# Side-chain swaps in a minibinder against a bacterial peptidase C39 domain-containing protein

Target, a bacterial peptidase C39 domain-containing protein: MSLKYYPQETEYSCGPAAMRIALSGLKIEKSEEELIKLLNTSAKHGTYFQDFILLTKKLKLSYISEANSSISNLTNLLKNKYIIIICYYSKKEQCDHFSVVKKMDKENIYFSDPWFGQNHKYSLSYFQTIWRNIGRPNPAKKWFLAIKK

Starting binder, 69 residues: QEEMEAIIRRAEEPDATPEELLRFKAVLMENPELYSDEQVSAYFANNPDLAARLSAALDAEEEAEEAQQ

The two are predicted to dock like this:
Amino acid sequence: MSLKYYPQETEYSCGPAAMRIALSGLKIEKSEEELIKLLNTSAKHGTYFQDFILLTKKLKLSYISEANSSISNLTNLLKNKYIIIICYYSKKEQCDHFSVVKKMDKENIYFSDPWFGQNHKYSLSYFQTIWRNIGRPNPAKKWFLAIKK
Amino acid sequence: QEEMEAIIRRAEEPDATPEELLRFKAVLMENPELYSDEQVSAYFANNPDLAARLSAALDAEEEAEEAQQ
Repeated sequence: MSLKYYPQETEYSCGPAAMRIALSGLKIEKSEEELIKLLNTSAKHGTYFQDFILLTKKLKLSYISEANSSISNLTNLLKNKYIIIICYYSKKEQCDHFSVVKKMDKENIYFSDPWFGQNHKYSLSYFQTIWRNIGRPNPAKKWFLAIKK
Repeated sequence: QEEMEAIIRRAEEPDATPEELLRFKAVLMENPELYSDEQVSAYFANNPDLAARLSAALDAEEEAEEAQQ
């Protein structure tokens, strides 16, 4: 599967932009503006995890979504051809941030990231300390949404 | 900055408490101009046991907060 890269168009739209990148891998094309509406995204609260699930159901996609997950689970999902959206705390931006997992190896996780670029990465050791959501709107840890056609 | 460096050095000790590890994370995460993503990512790659202990401390804090709600 090939992801098309779309940078986010506003400071609060990382959820819609990540979803846009992920859907492109399933050959579904939607604009960020359209996805902002479908995901109920706003500058006040960003994007709720629940709204990702509702949209995925509306699009009739196969999906798995969980909190309290693991790196090994992400590896298995990639092997099974899922496209994965995660949410982590970005130190640089000082906020919770949505991104699309591109690949993983023994040392690193790689993203097609709507803010940091299509070749963004962290060490897995670091990622496991930031793969958690500090507060509003989504107080959870180790959350993902995995989608496939 | 000397105070921040002492907090970091303390976290590297094997007997650092969960509270000390959480303080260490706060120093790194709240000072992005001093500790770049690249530096912190590489630091944890070279200190995987510390990363695991910190992750466990974060999990325990989050579980305690959930139990009080």

The target site combines an aromatic and polar surface (Tyr89, Gln94, Tyr122, Ser123 and the helical stretch from Ser125 to Ile130) with basic loop residues: Lys91 and Lys92, and a patch of Arg132, Lys141 and Lys142. The binder meets it with helices 2, 3 and 4. All structures and binding effects here, however plausible, are computed rather than measured.

## Across the binding face

Round 1 makes four swaps in the starting binder, the current lead: p.Lys25Asp, p.Asp37Gln, p.Val40Tyr and p.Asp59Glu. Lys25 hydrogen-bonds to the target's Thr129 backbone, Asp37 pairs with its Lys91, Val40 rests against its Lys91 and Tyr126, and Asp59 forms salt bridges with its basic patch. The combination severely compromises predicted affinity. No reliable complex emerges, and no single swap can be blamed.

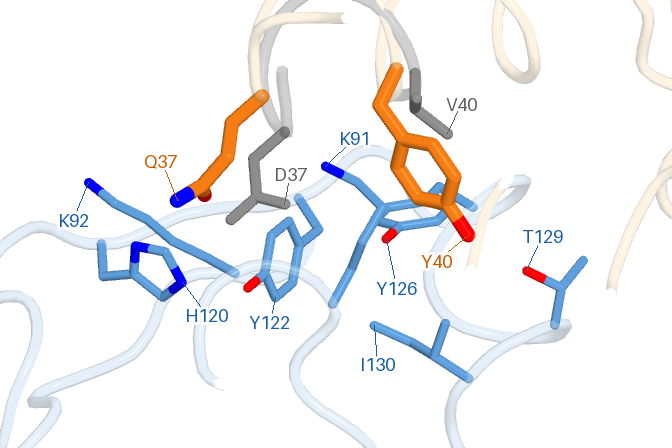
Swaps p.Asp37Gln and p.Val40Tyr overlaid on the earlier pose near target Lys91, Tyr122 and Tyr126, with old side chains gray, new ones orange and target residues blue. The close-ups each come from a single predicted structure, whose polar contacts are dashed; the description keeps to bonds found in a majority of the models.

Round 2 combines p.Tyr35Arg, p.Asp37Glu, p.Phe44Ile and p.Ala45Gly. Tyr35 (through its backbone) and Asp37 hold target Lys91, Phe44 lies against target Ser125 and Tyr126, and Ala45 is peripheral. This binder is predicted to underperform the current lead by far. Glu37 trades the salt bridge for hydrogen bonds to the target's Lys91 backbone, Tyr122 and Tyr126, while binder Pro32 loses contact. Ile44 keeps the same partners, but its smaller surface may cover them less well, and glycine may destabilize helix 3.

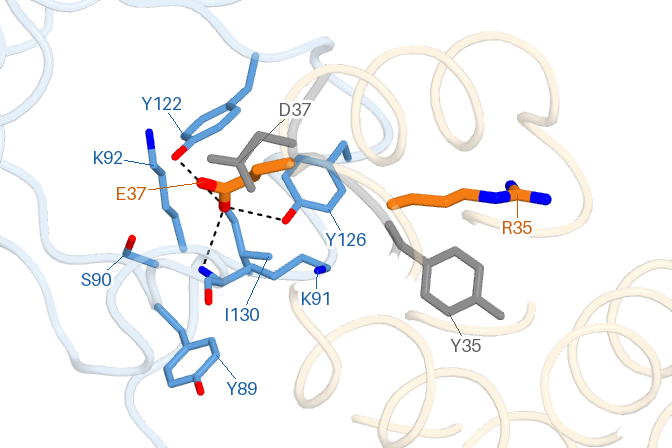
Swaps p.Asp37Glu and p.Tyr35Arg beside target Lys91, Lys92, Tyr122 and Tyr126.

Round 3 pairs p.Phe44Thr with p.Glu62Gln, replacing the ring against target Tyr126 and an acid that bridges to target Arg132. The computed result is a large loss of binding relative to the current lead. The variant finds no dependable pose, perhaps because nonpolar surface and a charge pair go together.

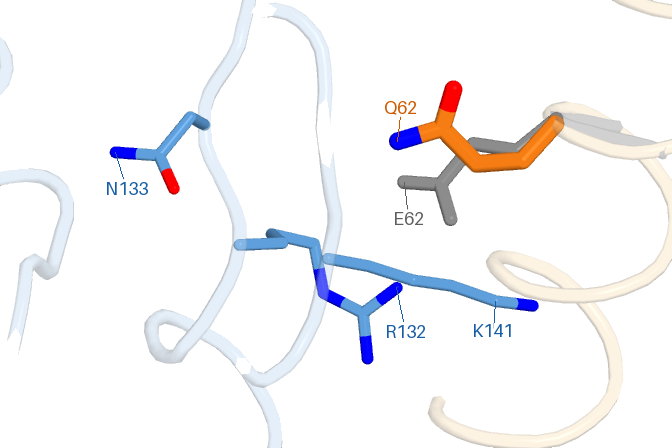
Swap p.Glu62Gln overlaid on the earlier pose near target Arg132 and Lys141.

## Helix 4 and the loop after helix 2

Round 4 tests p.Asp59Lys alone, at the helix 4 acid that engages target Arg132, Lys141 and Lys142. When it enters the current lead, predicted binding declines steeply. The complex cannot be modelled with confidence, probably because a positive side chain now faces a positive patch.

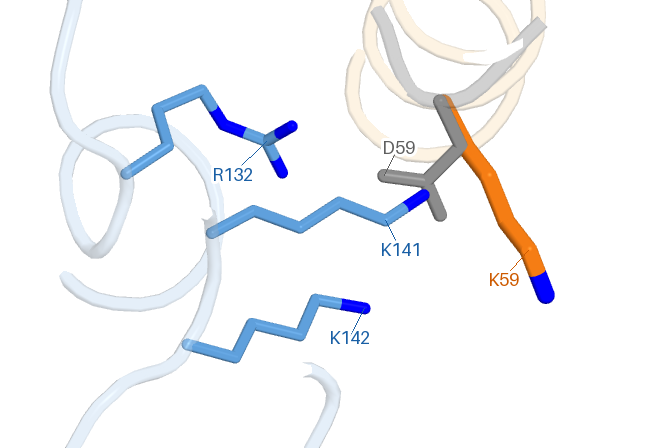
Swap p.Asp59Lys overlaid on the earlier pose near target Arg132, Lys141 and Lys142.

Round 5 combines p.Pro32Ile, in a loop touching target Lys91 and Gln94, with p.Asp59Asn at the basic patch. The pair sharply reduces expected affinity. Placement is again uncertain; asparagine lacks the acid's charge, and losing proline may also loosen the loop.

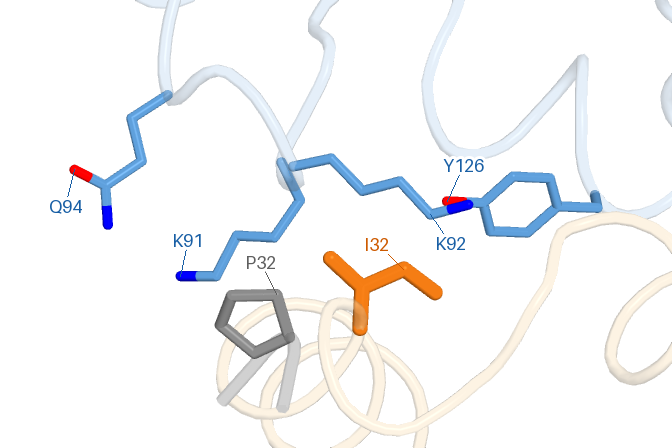
Swap p.Pro32Ile near target Lys91 and Gln94.

Round 6 introduces p.Ala52Glu and p.Ser55Asp in helix 4. Ala52 has no lasting partner, and Ser55 only grazes target Gln128 and Arg132. This binder roughly matches the current lead in predicted binding and is not kept. Glu52 stays unengaged, while Asp55 bridges to target Arg132 and Lys142. Binder Asp59 loses its link to that lysine, so the acids may simply be sharing out the same partners.

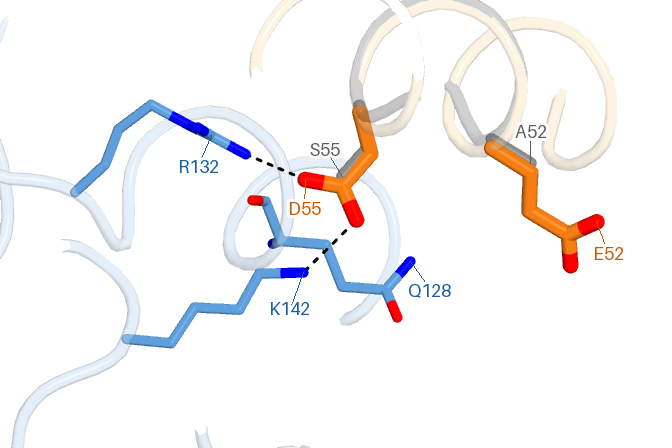
Swaps p.Ser55Asp and p.Ala52Glu beside target Gln128, Arg132 and Lys142.

## Helices 2 and 4

Round 7 makes p.Met29Tyr and p.Ala52Asn. Met29, in helix 2, nestles against target Tyr89, Lys91 and Ile130, whereas Ala52 is free. The computed result is a gain in binding, and the variant becomes the current lead. Tyr29 keeps those neighbors, reaches target Tyr126 and hydrogen-bonds to target Thr129, which binder Lys25 releases. Asn52 hydrogen-bonds to target Gln128. Either new polar contact could contribute.

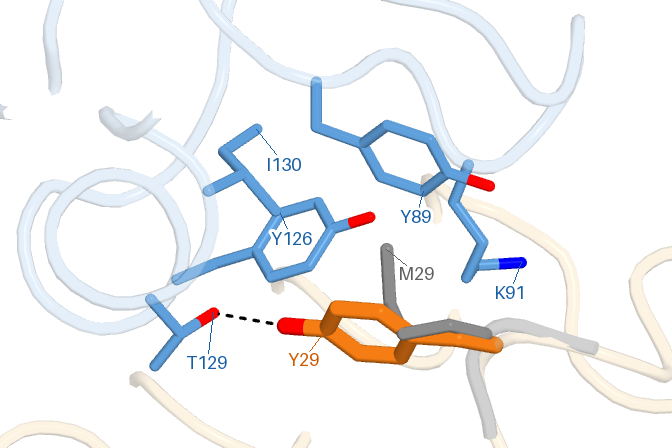
Swap p.Met29Tyr among target Tyr89, Lys91, Tyr126, Thr129 and Ile130.

Round 8 pairs p.Asp59Asn with p.Glu63Met. In this lead Asp59 bridges to target Arg132 and Lys141, and Glu63 brushes that lysine. With both swaps, predicted binding falls far. Asn59 only skims the patch and Met63 has no stable contact, suggesting that neutral residues hold this surface poorly.

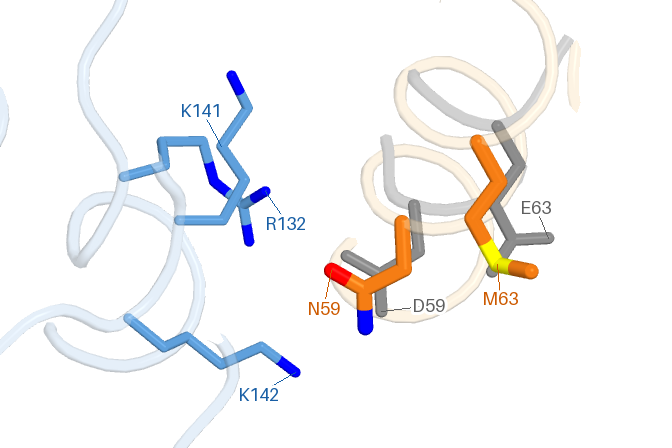
Swaps p.Asp59Asn and p.Glu63Met near target Arg132, Lys141 and Lys142.

Round 9 changes only the bridging Asp59, with p.Asp59Thr. The swap compromises predicted affinity. Thr59 scarcely reaches target Arg132, so the lost salt bridges are the likely cause.

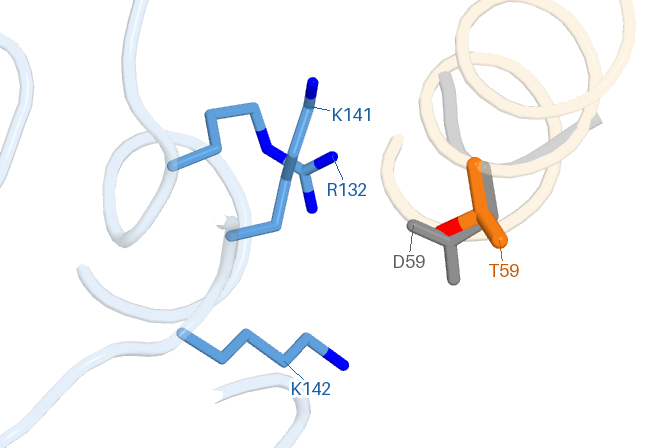
Swap p.Asp59Thr facing target Arg132, Lys141 and Lys142.

Round 10 combines p.Tyr29Ala with p.Ser55Asp. Tyr29 fills the space between target Tyr89, Lys91, Tyr126 and Ile130, and Ser55 now touches target Gln128 and hydrogen-bonds to target Arg132. This binder is expected to bind far more weakly than the current lead. No credible pose results; alanine may leave too much of that space empty.

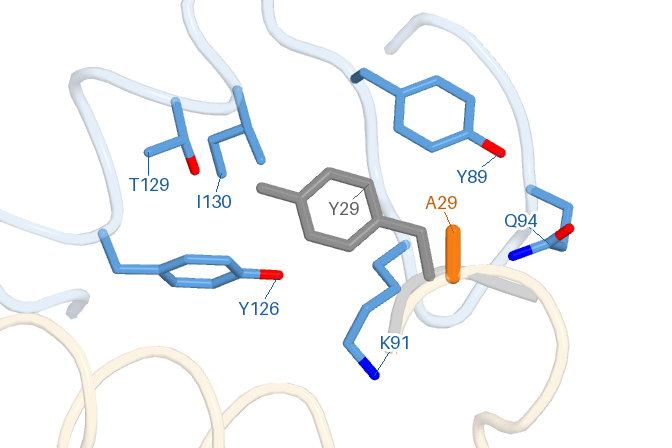
Swap p.Tyr29Ala overlaid on the earlier pose among target Tyr89, Lys91, Tyr126 and Ile130.

Round 11 applies p.Ser55Asp alone, at the same serine beside target Gln128 and Arg132. The computed result is near parity in binding, and the current lead stands. Asp55 bridges to target Arg132 and Lys142, although these contacts bring no clear benefit. Its tolerance here points to Ala29 as the main liability in round 10.

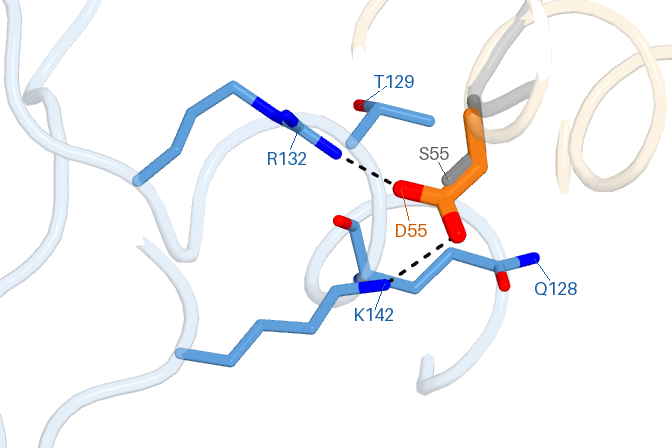
Swap p.Ser55Asp beside target Gln128, Arg132 and Lys142.

## Helix 3 and its flanking helices

Round 12 makes p.Ser41Met, p.Phe44Trp, p.Asn52Ser and p.Leu58Trp. Ser41 and Asn52 hydrogen-bond to target Ser123 and Gln128, respectively; Phe44 covers target Ser125 and Tyr126, and Leu58 leans on target Arg132. When these enter the current lead, predicted binding drops sharply. The pose is unresolved, possibly because three bulkier side chains crowd the interface.

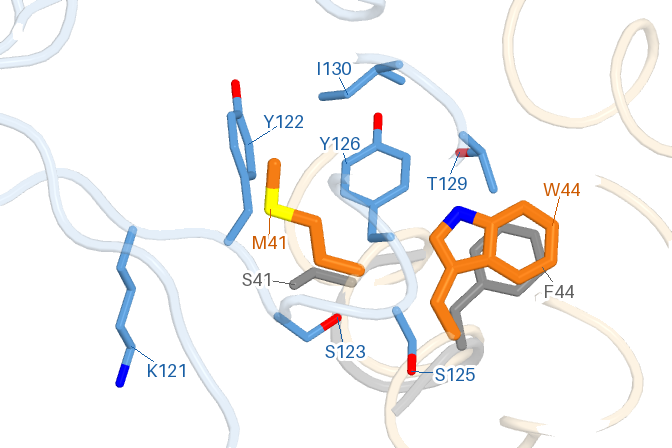
Swaps p.Ser41Met and p.Phe44Trp overlaid on the earlier pose near target Ser123, Ser125 and Tyr126.

Round 13 tests p.Ser41Asp, where the helix 3 serine hydrogen-bonds to target Ser123 and touches target Tyr126. The swap boosts predicted affinity and is carried forward. Asp41 accepts hydrogen bonds from both the backbone and side chain of target Ser123 and also meets target Tyr122. Nearby, binder Glu38 pairs with target Lys92, while binder Asp37 gives up its salt bridge to target Lys91 and hydrogen-bonds to target Tyr122. A short carboxylate seems to suit these donors and the basic surroundings.

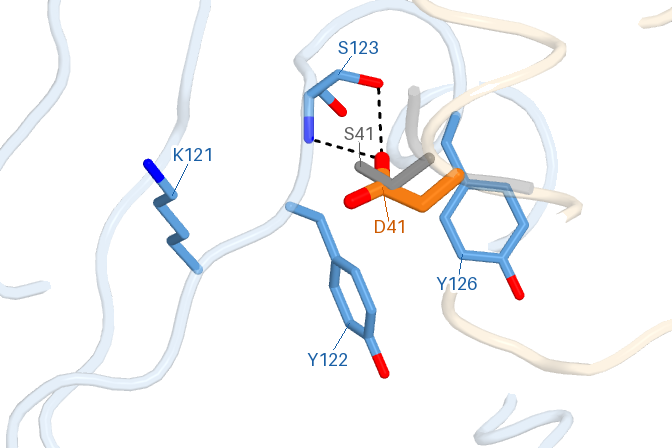
Swap p.Ser41Asp beside target Tyr122, Ser123 and Tyr126.

Round 14 combines p.Tyr29Met, p.Asn47Arg, p.Ser55Asp and p.Glu63Asp. Tyr29 hydrogen-bonds to target Thr129, loop residue Asn47 has no regular partner, Ser55 bonds to target Arg132, and Glu63 now pairs with target Lys141. This binder is predicted to outbind the current lead and replaces it. Met29 contacts target Tyr89 and Lys91, and binder Lys25 recovers the Thr129 backbone. Asp55 bridges to target Arg132 and Lys142, Asp63 retains target Lys141, and Arg47 remains free. Credit cannot be assigned, especially as Asp55 alone was neutral earlier.

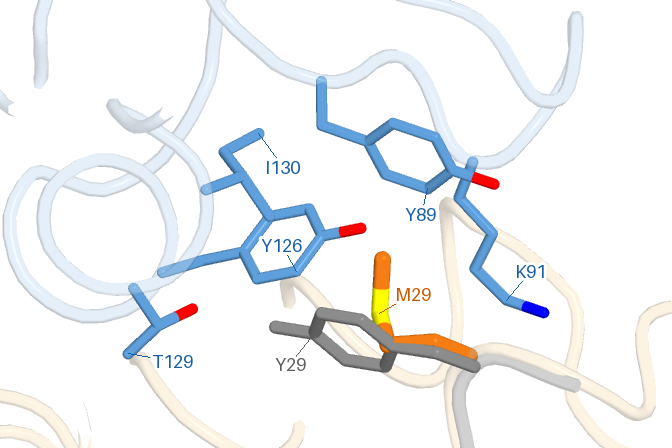
Swap p.Tyr29Met among target Tyr89, Lys91, Tyr126 and Thr129.

Round 15 pairs p.Met29Leu with p.Leu58Tyr. Met29 touches target Tyr89 and Lys91, with a backbone hydrogen bond to target Gln94; Leu58 rests on target Thr129 and Arg132. The computed result is a large loss of binding. Leu29 lacks the Gln94 bond and Tyr58 misses Thr129, so either new shape may fit less snugly.

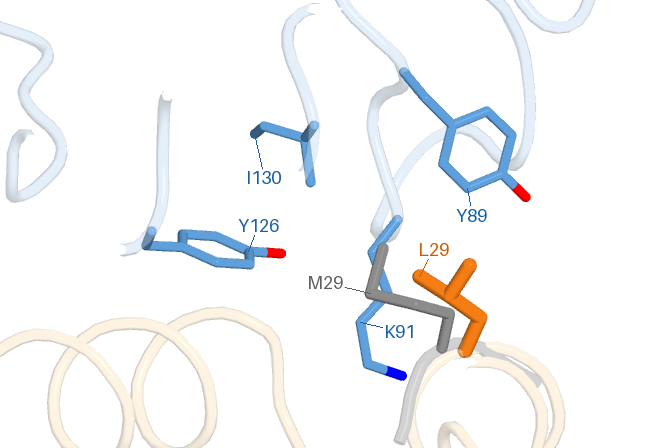
Swap p.Met29Leu near target Tyr89 and Lys91.

Round 16 introduces p.Asp37Ser and p.Asn52Ser. Asp37 lies against target Lys91 and Lys92 and hydrogen-bonds to target Tyr122 and Tyr126, while Asn52 bonds to target Gln128. With both swaps, predicted binding declines steeply. No trustworthy pose remains, and serine may be too short to maintain either set of bonds.

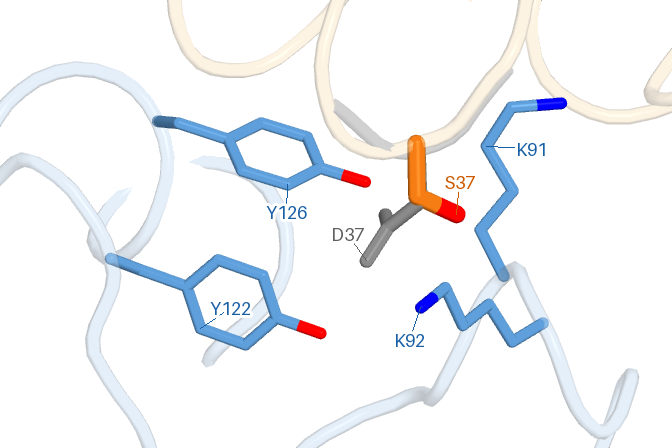
Swaps at the binder's helix 3 are represented by p.Asp37Ser, overlaid on the earlier pose near target Lys91, Lys92, Tyr122 and Tyr126.

## What this target wants

The best design comes from round 14 and carries p.Ser41Asp, p.Asn47Arg, p.Ala52Asn, p.Ser55Asp and p.Glu63Asp. It has a confidently modelled interface and far better predicted binding than the start.

Final binder: QEEMEAIIRRAEEPDATPEELLRFKAVLMENPELYSDEQVDAYFANRPDLANRLDAALDAEEDAEEAQQ

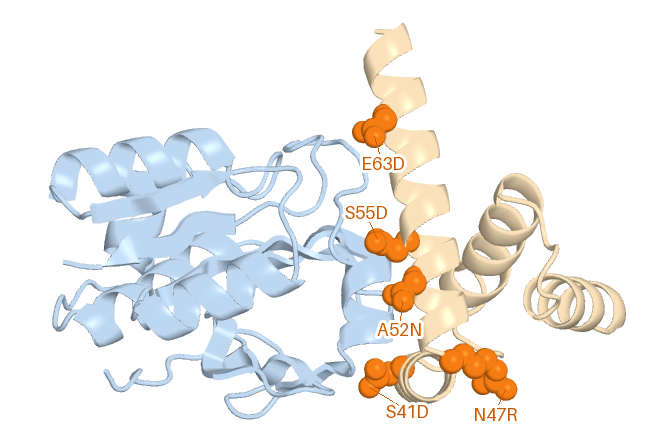
The final complex, with the target pale blue, the binder pale orange and side chains that differ from the start as orange spheres.

The predictions favor an acidic helix 4 facing target Arg132, Lys141 and Lys142. Binder Asp59 is the best-supported anchor, accompanied by Glu62, Asp55 and Asp63, though an extra salt bridge does not guarantee a gain. On helix 3 they favor Asp41 at target Ser123, the only improvement isolated to one swap, and Asp37 beside the target's lysines and tyrosines.

Nonpolar contact comes from methionine or tyrosine at binder position 29, together with Val40, Phe44 and Leu58, while Asn52 supplies an amide for target Gln128. The predictions argue against neutral or positive residues at binder position 59 and alanine at 29. More tentatively, since those swaps came in groups, they discourage shortening Asp37 or Asn52, resizing Phe44, and placing bulky rings at 40 or 58.